Student: What surface does this minibinder cover on its target, ribosomal protein S6 glutaminyl transferase?

The target sequence is: MKRFLSLLGLLSLPVLATAEPTLYGRYETFRLPELGVSLPAKMDTGAWTASLSAKDIKTFERDGDQWVSFRLATEKADDTVFEHRLARISKIKSRSDEGDEDGEDDTPSSAQRPVIEMEVCVGDVSRTIEVNLTDRSHFRYPLLIGAKALRKLDAAVDPREKYVSGSPRC

The 65-residue starting binder is: QSSPDDASRLEIRRVHKNGESFFRFYAFDKDGNSVEVTEDEFDAYELQLGYGLDYDLPVTDVVEQ

Co-folded model of the target and the binder:
């Protein structure tokens, strides 16, 4: 006895709309609340880790934790020394993935760069990102926002636009 | 005073003057003549030439009176 129950119930699965990414220009203004500054940043899809221009970079131990002290190597920076917990040291050879792993210039990356976790604000979006410390004072942009940070920002970058997010509001 | 229609190369100078510093932006035409341009003009040329996509252009430090 054949029972043919053709249940042609095409379940129309709801299309889950993912949230649209936030669209940024190739340059944006970022506030770094822990440092009390706002900086122009390059949105650098070709780098993995974000990079902040710093000088007098020294690691040290305090109460069993690793720390780093540094000054900003940015336009109009004062002589403030910042101290921050160290997240890791970027050790590199190849790089985490794309072209220049630890920076944007054509010179070889530093063998090691301290990495900190830092709160950043762009537009009205606040995120904690990893940022390596290196001297970028011979380049125009003191802050690079790499692919890892762009993912945390849920970001897309339109290279034809700049500063579309306005002043940071966080 | 007019910016070239197409730039052949770009230059950024960090000018040190009277204890301050600021950027000046230059475009070179195909004949090698330089013109100071606005930052917005420079950014447009940079995109045309691919500098900001592939390579950061280093700045040149200059001291002025």
């Amino acid at each position: 006895m054949k029972r043919f129950l053709s249940l042609l119930g095409l379940l129309s699965l709801p299309v889950l709309a993912t949230a649209e990414p936030t669209l940024y220009g190739r340059y944006e203004t970022f506030r770094l609340p822990e440092l009390g500054v706002s900086l122009p940043a390059k949105m650098d899809t070709g780098a993995w880790t974000a990079s902040l221009s710093a000088k007098d970079i020294k690691t040290f131990e305090r109460d069993g934790d690793q720390w780093v002290s540094f000054r900003l190597a940015t336009e109009k920076a004062d002589d403030t020394v910042f101290e921050h917990r160290l997240a890791r040291i970027s050790k590199i050879k190849s790089r985490s993935d794309e072209g220049d792993e630890d920076g944007e210039d054509d010179t070889p990356s530093s063998a090691q760069r301290p990495v900190i976790e830092m709160e950043v604000c762009v537009g009205d979006v606040s995120r904690t990102i990893e940022v390596n410390l290196t001297d970028r004072s011979h380049f125009r942009y003191p802050l690079l926002i790499g692919a890892k940070a762009l993912r945390k920002l849920d970001a897309a970058v339109d290279p034809r636009e700049k500063y579309v997010s306005g002043s940071p509001r966080c | 005073q007019s910016s070239p229609d197409d730039a052949s190369r770009l230059e950024i100078r960090r000018v040190h003057k009277n204890g301050e510093s600021f950027f000046r932006f230059y475009a070179f035409d195909k004949d090698g003549n330089s013109v100071e341009v606005t930052e917005d003009e420079f950014d447009a040329y940079e995109l045309q030439l691919g500098y900001g996509l592939d390579y950061d252009l280093p700045v040149t430090d200059v001291v002025e009176q």

Tutor: It covers a patch made mostly of loops, where the target's basic K42, R136, R140, R160 and K162 mix with aromatic Y27 and F139 and acidic E75. The binder meets it with two strands, a helix and a long loop. Every structure and outcome here is computed, so each verdict reflects a modelled interface and no laboratory measurement.

Student: Each round mutates the current lead, initially the starting design. What does L47A/P58Q do?

Tutor: Predicted affinity decreases sharply. The binder's helix residue L47 rests against target P159 and R160, and its loop residue P58 against target F139. The variant sits differently, with A47 grazing target R88 and S90, and Q58 grazing target G46. Neither mutation can be blamed alone.

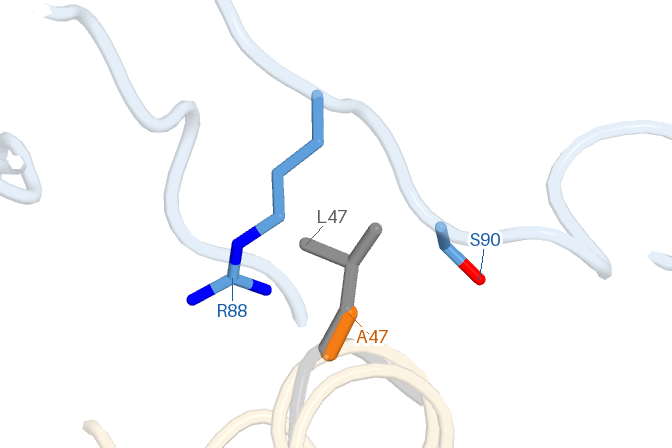
L47A near target R88 and S90, with the old binder overlaid on the new pose; the old side chain is gray, the new one orange and target residues blue. Here and below, any dashes link polar atoms that lie close in one sampled model; the text follows the consensus of the predictions, so the two can differ.

Student: And R14N, in the first strand?

Tutor: It is a far poorer predicted binder. R14 forms a salt bridge with target E75 and a hydrogen bond to the backbone of target S137. With asparagine, the binder has no reliable placement, probably for want of arginine's reach and charge.

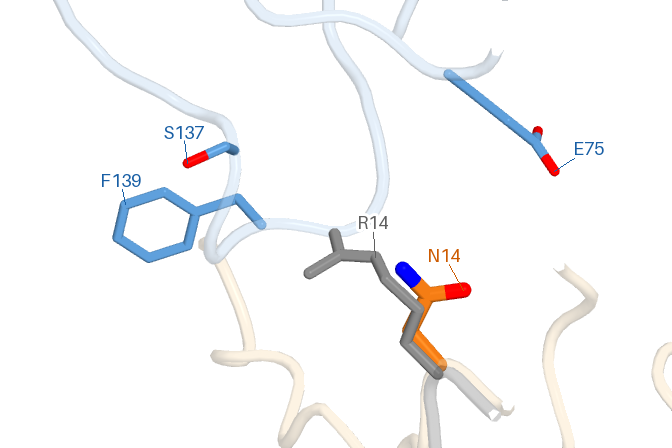
R14N beside target E75, S137 and F139.

Student: What about E39W, in the helix?

Tutor: Predicted affinity decreases greatly. E39 pairs with target R140, whereas the tryptophan variant's position is uncertain. A bulky neutral ring seems a poor substitute for that salt bridge.

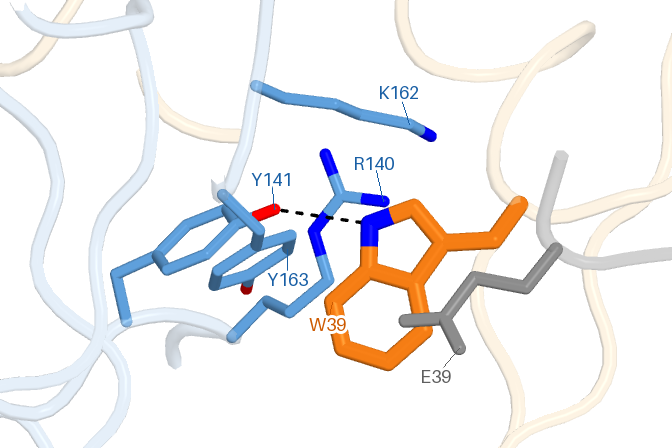
E39W with target R140, Y141, K162 and Y163.

Student: How does G52Q/Y55H fare in the loop?

Tutor: It is a poorer predicted binder. The backbone hydrogen bond from G52 to target K42 disappears, although binder V59 gains contact with target F139. Position 55 has no lasting partner either way. Glycine's flexibility may matter, but its effect isn't isolated.

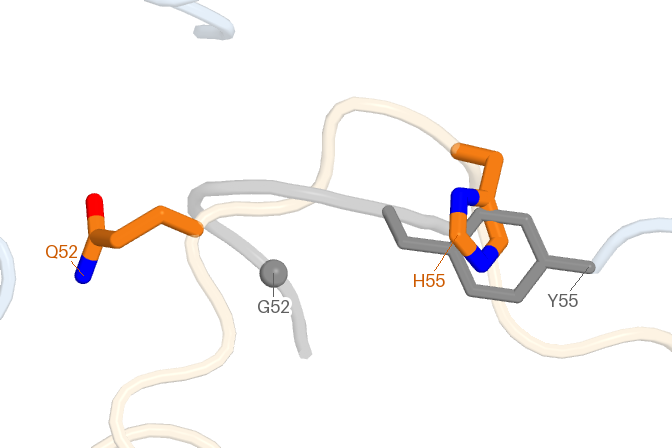
G52Q/Y55H, with the old binder overlaid on the new pose and no target residue near enough to draw.

Student: What happens with E46V, in the helix?

Tutor: Predicted affinity decreases. E46 hydrogen-bonds to target Y27 and pairs with target R140. Valine can do neither and only brushes target R26 and Y27. Binder G52 also loses its bond to target K42.

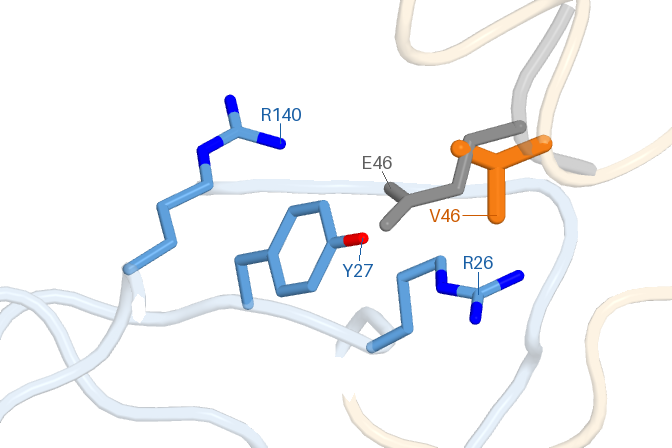
E46V near target R26, Y27 and R140.

Student: And R14Q?

Tutor: That gives a much poorer predicted binder. Arginine's links to target E75 and S137 give way to an unsettled complex. Glutamine is longer than asparagine, but apparently a little extra length cannot replace the charged tip.

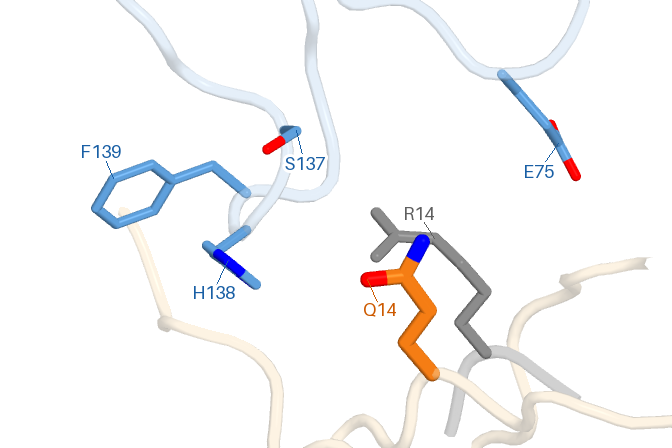
R14Q alongside target E75, S137, H138 and F139.

Student: What comes of L47Y/Y55E?

Tutor: Predicted affinity decreases. Y47 keeps leucine's contacts with target P159 and R160 and adds target R26, while position 55 remains unengaged. Binder Y51 gains a backbone bond to that arginine, and binder V59 replaces P58 against target F139. These contacts don't explain the decline.

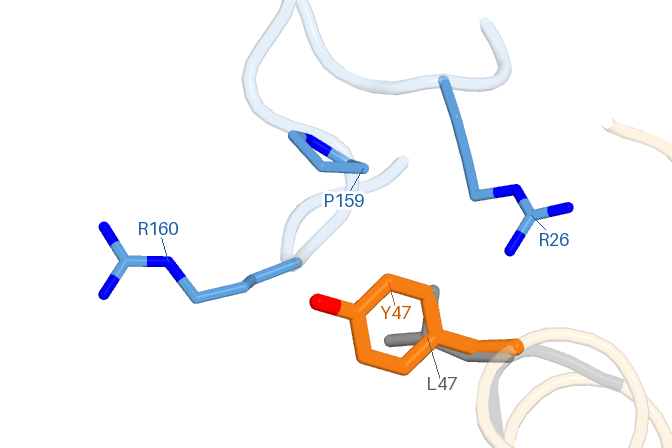
L47Y among target R26, P159 and R160.

Student: How about D43E/E46L, both in the helix?

Tutor: The result is a far poorer predicted binder. Position 43 trades salt bridges with target R140 and K162 for links to target R26 and Y27, while L46 loses glutamate's hold on target Y27 and R140. Binder L47 and G52 also lose their contacts, and gains elsewhere seem not to compensate.

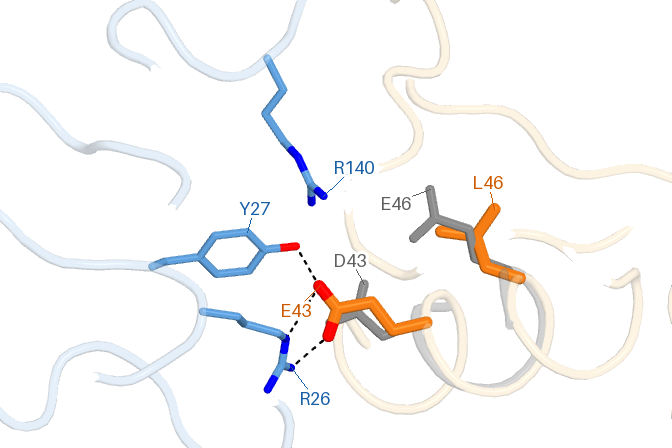
D43E/E46L near target R26, Y27 and R140, with the old binder overlaid on the new pose.

Student: What does D43Q/V59H give?

Tutor: A large decrease in predicted affinity. Besides removing D43's charge, it replaces the loop valine that lies against target H138 and R140 and bonds to H138 backbone to backbone. No dependable arrangement emerges, and either mutation could be responsible.

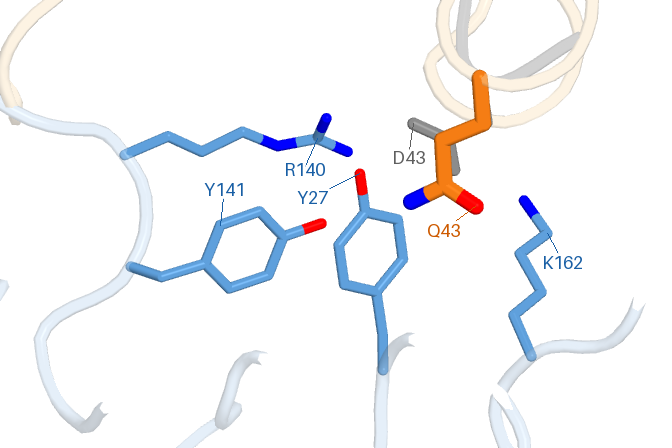
D43Q, overlaid on the earlier pose, with target Y27, R140, Y141 and K162.

Student: And F25A/D56P?

Tutor: It is a much poorer predicted binder. F25, in the second strand, leans on target R140. D56, in the loop, forms salt bridges with target K42 and R136 and touches target F139. The variant cannot be placed reliably; the missing ring, missing charge or proline's rigidity might each contribute.

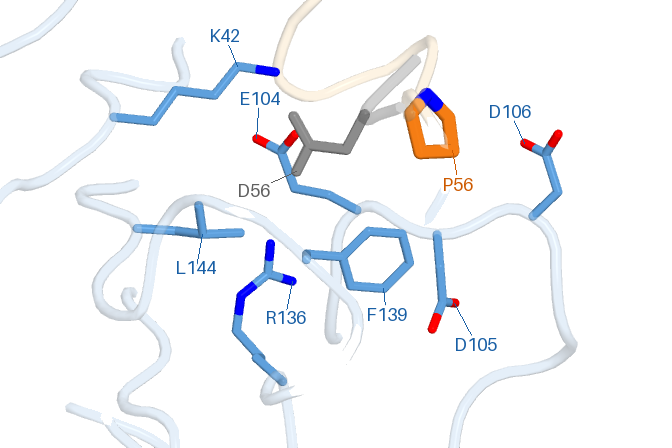
D56P, overlaid on the earlier pose, with target residues including K42, R136 and F139.

Student: What about F42D, in the binder's helix?

Tutor: Predicted affinity decreases steeply. F42 only skims target R140, yet aspartate leaves the binding position unresolved. Direct contacts don't account for this; perhaps the ring supports the binder's own fold.

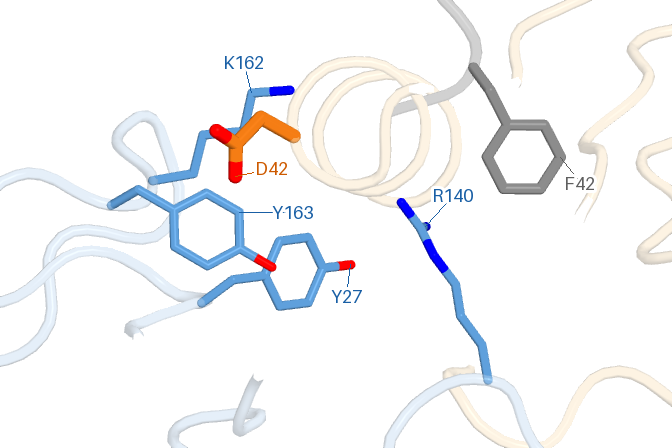
F42D, overlaid on the earlier pose, with target Y27, R140, K162 and Y163.

Student: How does D54S/L57F fare in the loop?

Tutor: It is a better predicted binder and becomes the current lead. D54 has no stable partner, whereas S54 hydrogen-bonds to target D44 and the backbone of target G46. Position 57 goes from grazing target F139 to a backbone-to-backbone bond with target R140. Binder F42 replaces F23 against that arginine, and binder L47 loses its contacts. Serine plausibly suits an acidic neighbour better than aspartate does, but neither mutation earns the credit alone.

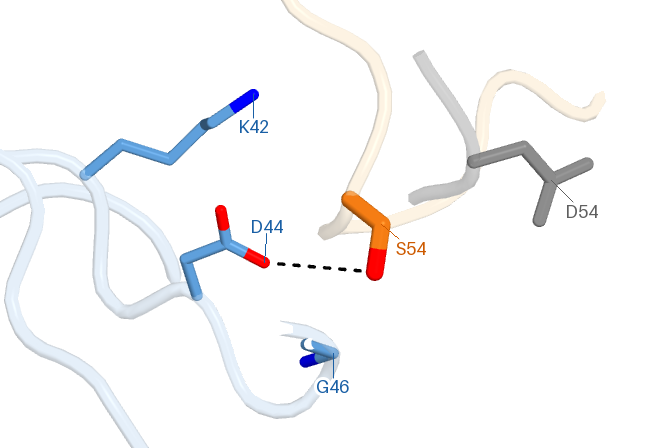
D54S near target K42, D44 and G46, with the old binder overlaid on the new pose.

Student: With those carried forward, what does A44E/D56Y do?

Tutor: Predicted affinity decreases greatly. Y56 contacts target D44, F139 and L144 but gives up the salt bridges to target K42 and R136. Binder helix position 44, previously free, just reaches target R26. Binder E46 and F57 also lose their bonds to target R140.

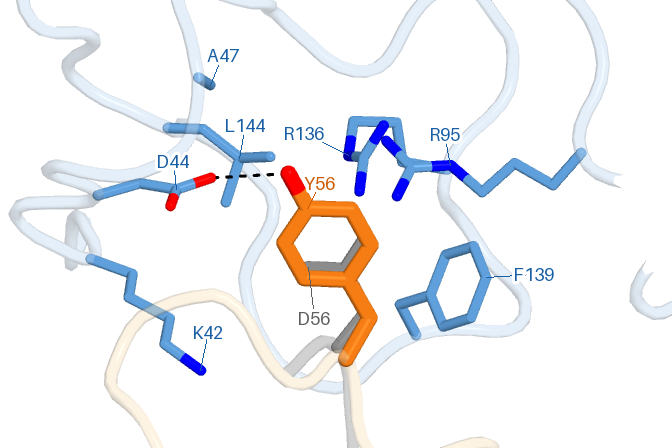
D56Y with target residues including K42, D44, R136, F139 and L144.

Student: And R14Q on this background?

Tutor: Again it is a far poorer predicted binder. Q14 loses the salt bridge to target E75 and merely brushes target S137. Binder F42, E46 and F57 let go of target R140 while binder F23 and E39 settle against it, suggesting that R14 helps position the wider interface.

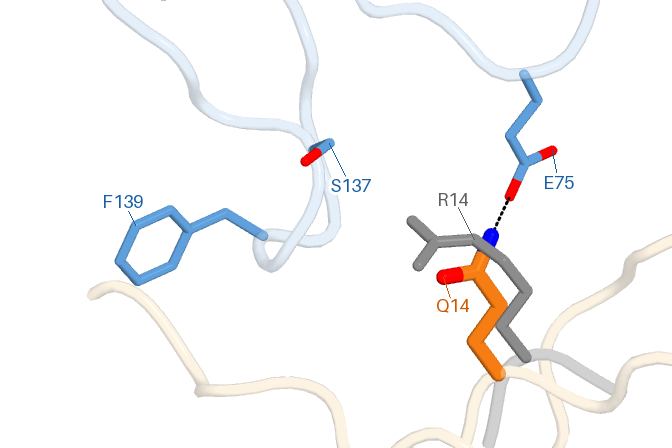
R14Q near target E75, S137 and F139.

Student: What happens with D43L?

Tutor: Predicted affinity increases, making this the current lead. Aspartate's salt bridges with target R140 and K162 are gone, and leucine nestles against target R26 and K162. Arginine and lysine have long hydrocarbon stems, which may suit it. Nearby, binder E39 gains a backbone bond to target K162, binder F23 regains target R140, and binder E46 trades its R140 bridge for closer contact with target Y27.

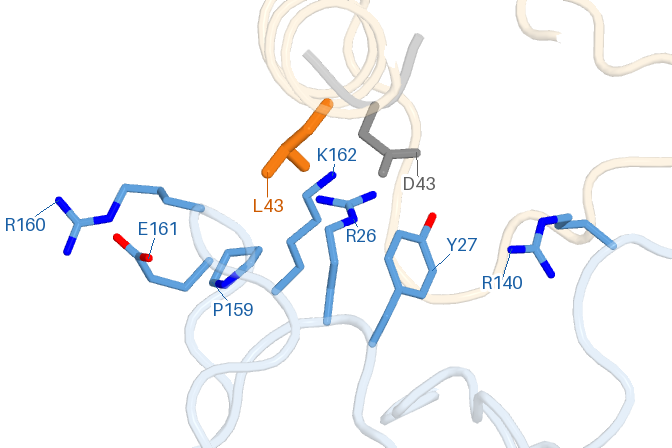
D43L with target residues including R26, Y27, R140 and K162.

Student: Keeping that too, what about L53H?

Tutor: It is a poorer predicted binder. The loop's L53 fits among target R26, T45, V157 and P159. Histidine hydrogen-bonds to that threonine but loses the valine contact, so this spot seems to prefer a nonpolar side chain.

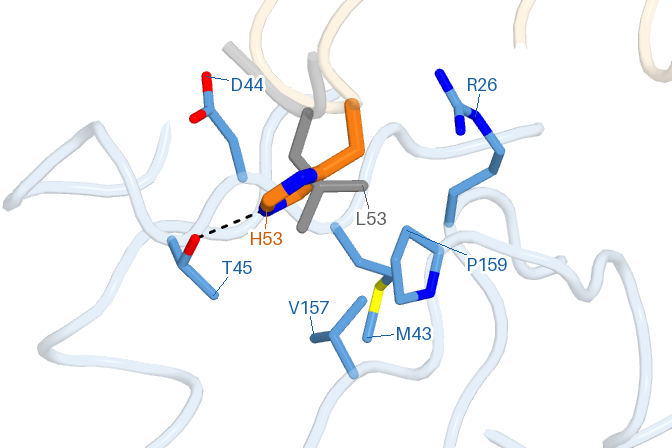
L53H with target residues including R26, T45, V157 and P159.

Student: And F23D, in the second strand?

Tutor: Predicted affinity decreases. F23 lies across target E75 and R140. Aspartate gains a salt bridge with the arginine but brings negative charge close to the glutamate. Repulsion and the lost ring probably outweigh the gain.

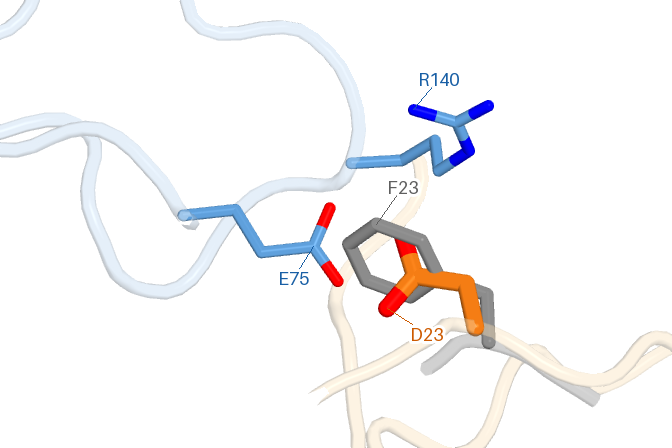
F23D beside target E75 and R140.

Student: How does D56T fare?

Tutor: It makes a much poorer predicted binder. Threonine still touches target F139 and hydrogen-bonds to target K42, but the salt bridges to target K42 and R136 vanish, as does binder S54's bond to target D44. This single mutation suggests the charge matters, consistent with the proline and tyrosine rounds.

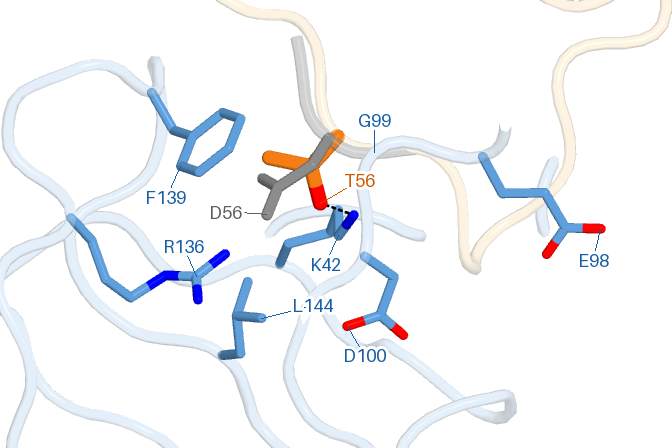
D56T with target residues including K42, R136 and F139.

Student: Which design comes out best overall?

Tutor: The one carrying D43L/D54S/L57F, a far better predicted binder than the start, with a confidently modelled interface.

Its sequence is: QSSPDDASRLEIRRVHKNGESFFRFYAFDKDGNSVEVTEDEFLAYELQLGYGLSYDFPVTDVVEQ

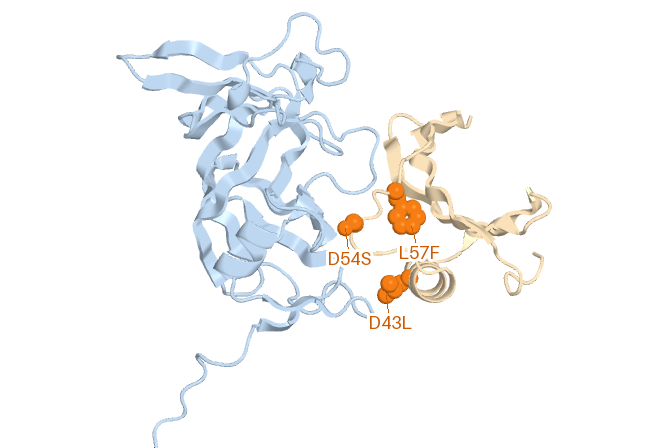
The whole final complex, with the target pale blue, the binder pale orange and the D43L/D54S/L57F side chains as orange spheres.

Student: So what does this target want from a binder?

Tutor: The predictions favor precisely placed charges: arginine at binder position 14 for target E75 and S137, glutamate at 39 for target R140, glutamate at 46 for target R26 and Y27, and aspartate at 56 for target K42 and R136.

Between these, they favor nonpolar side chains: phenylalanine at 23, leucine at 43 against target R26 and K162, and leucine at 53 beside target V157 and P159. In the binder's loop, S54 and F57 are favored as a pair, with serine bonding to target D44 and the loop's backbone to target K42, H138 and R140.

They argue against neutralizing the charged anchors, or making binder positions 23, 42 or 53 polar. Even on this basic surface, an added acid or a new salt bridge can come with lower predicted affinity, so weigh each new contact against what the old side chain provides.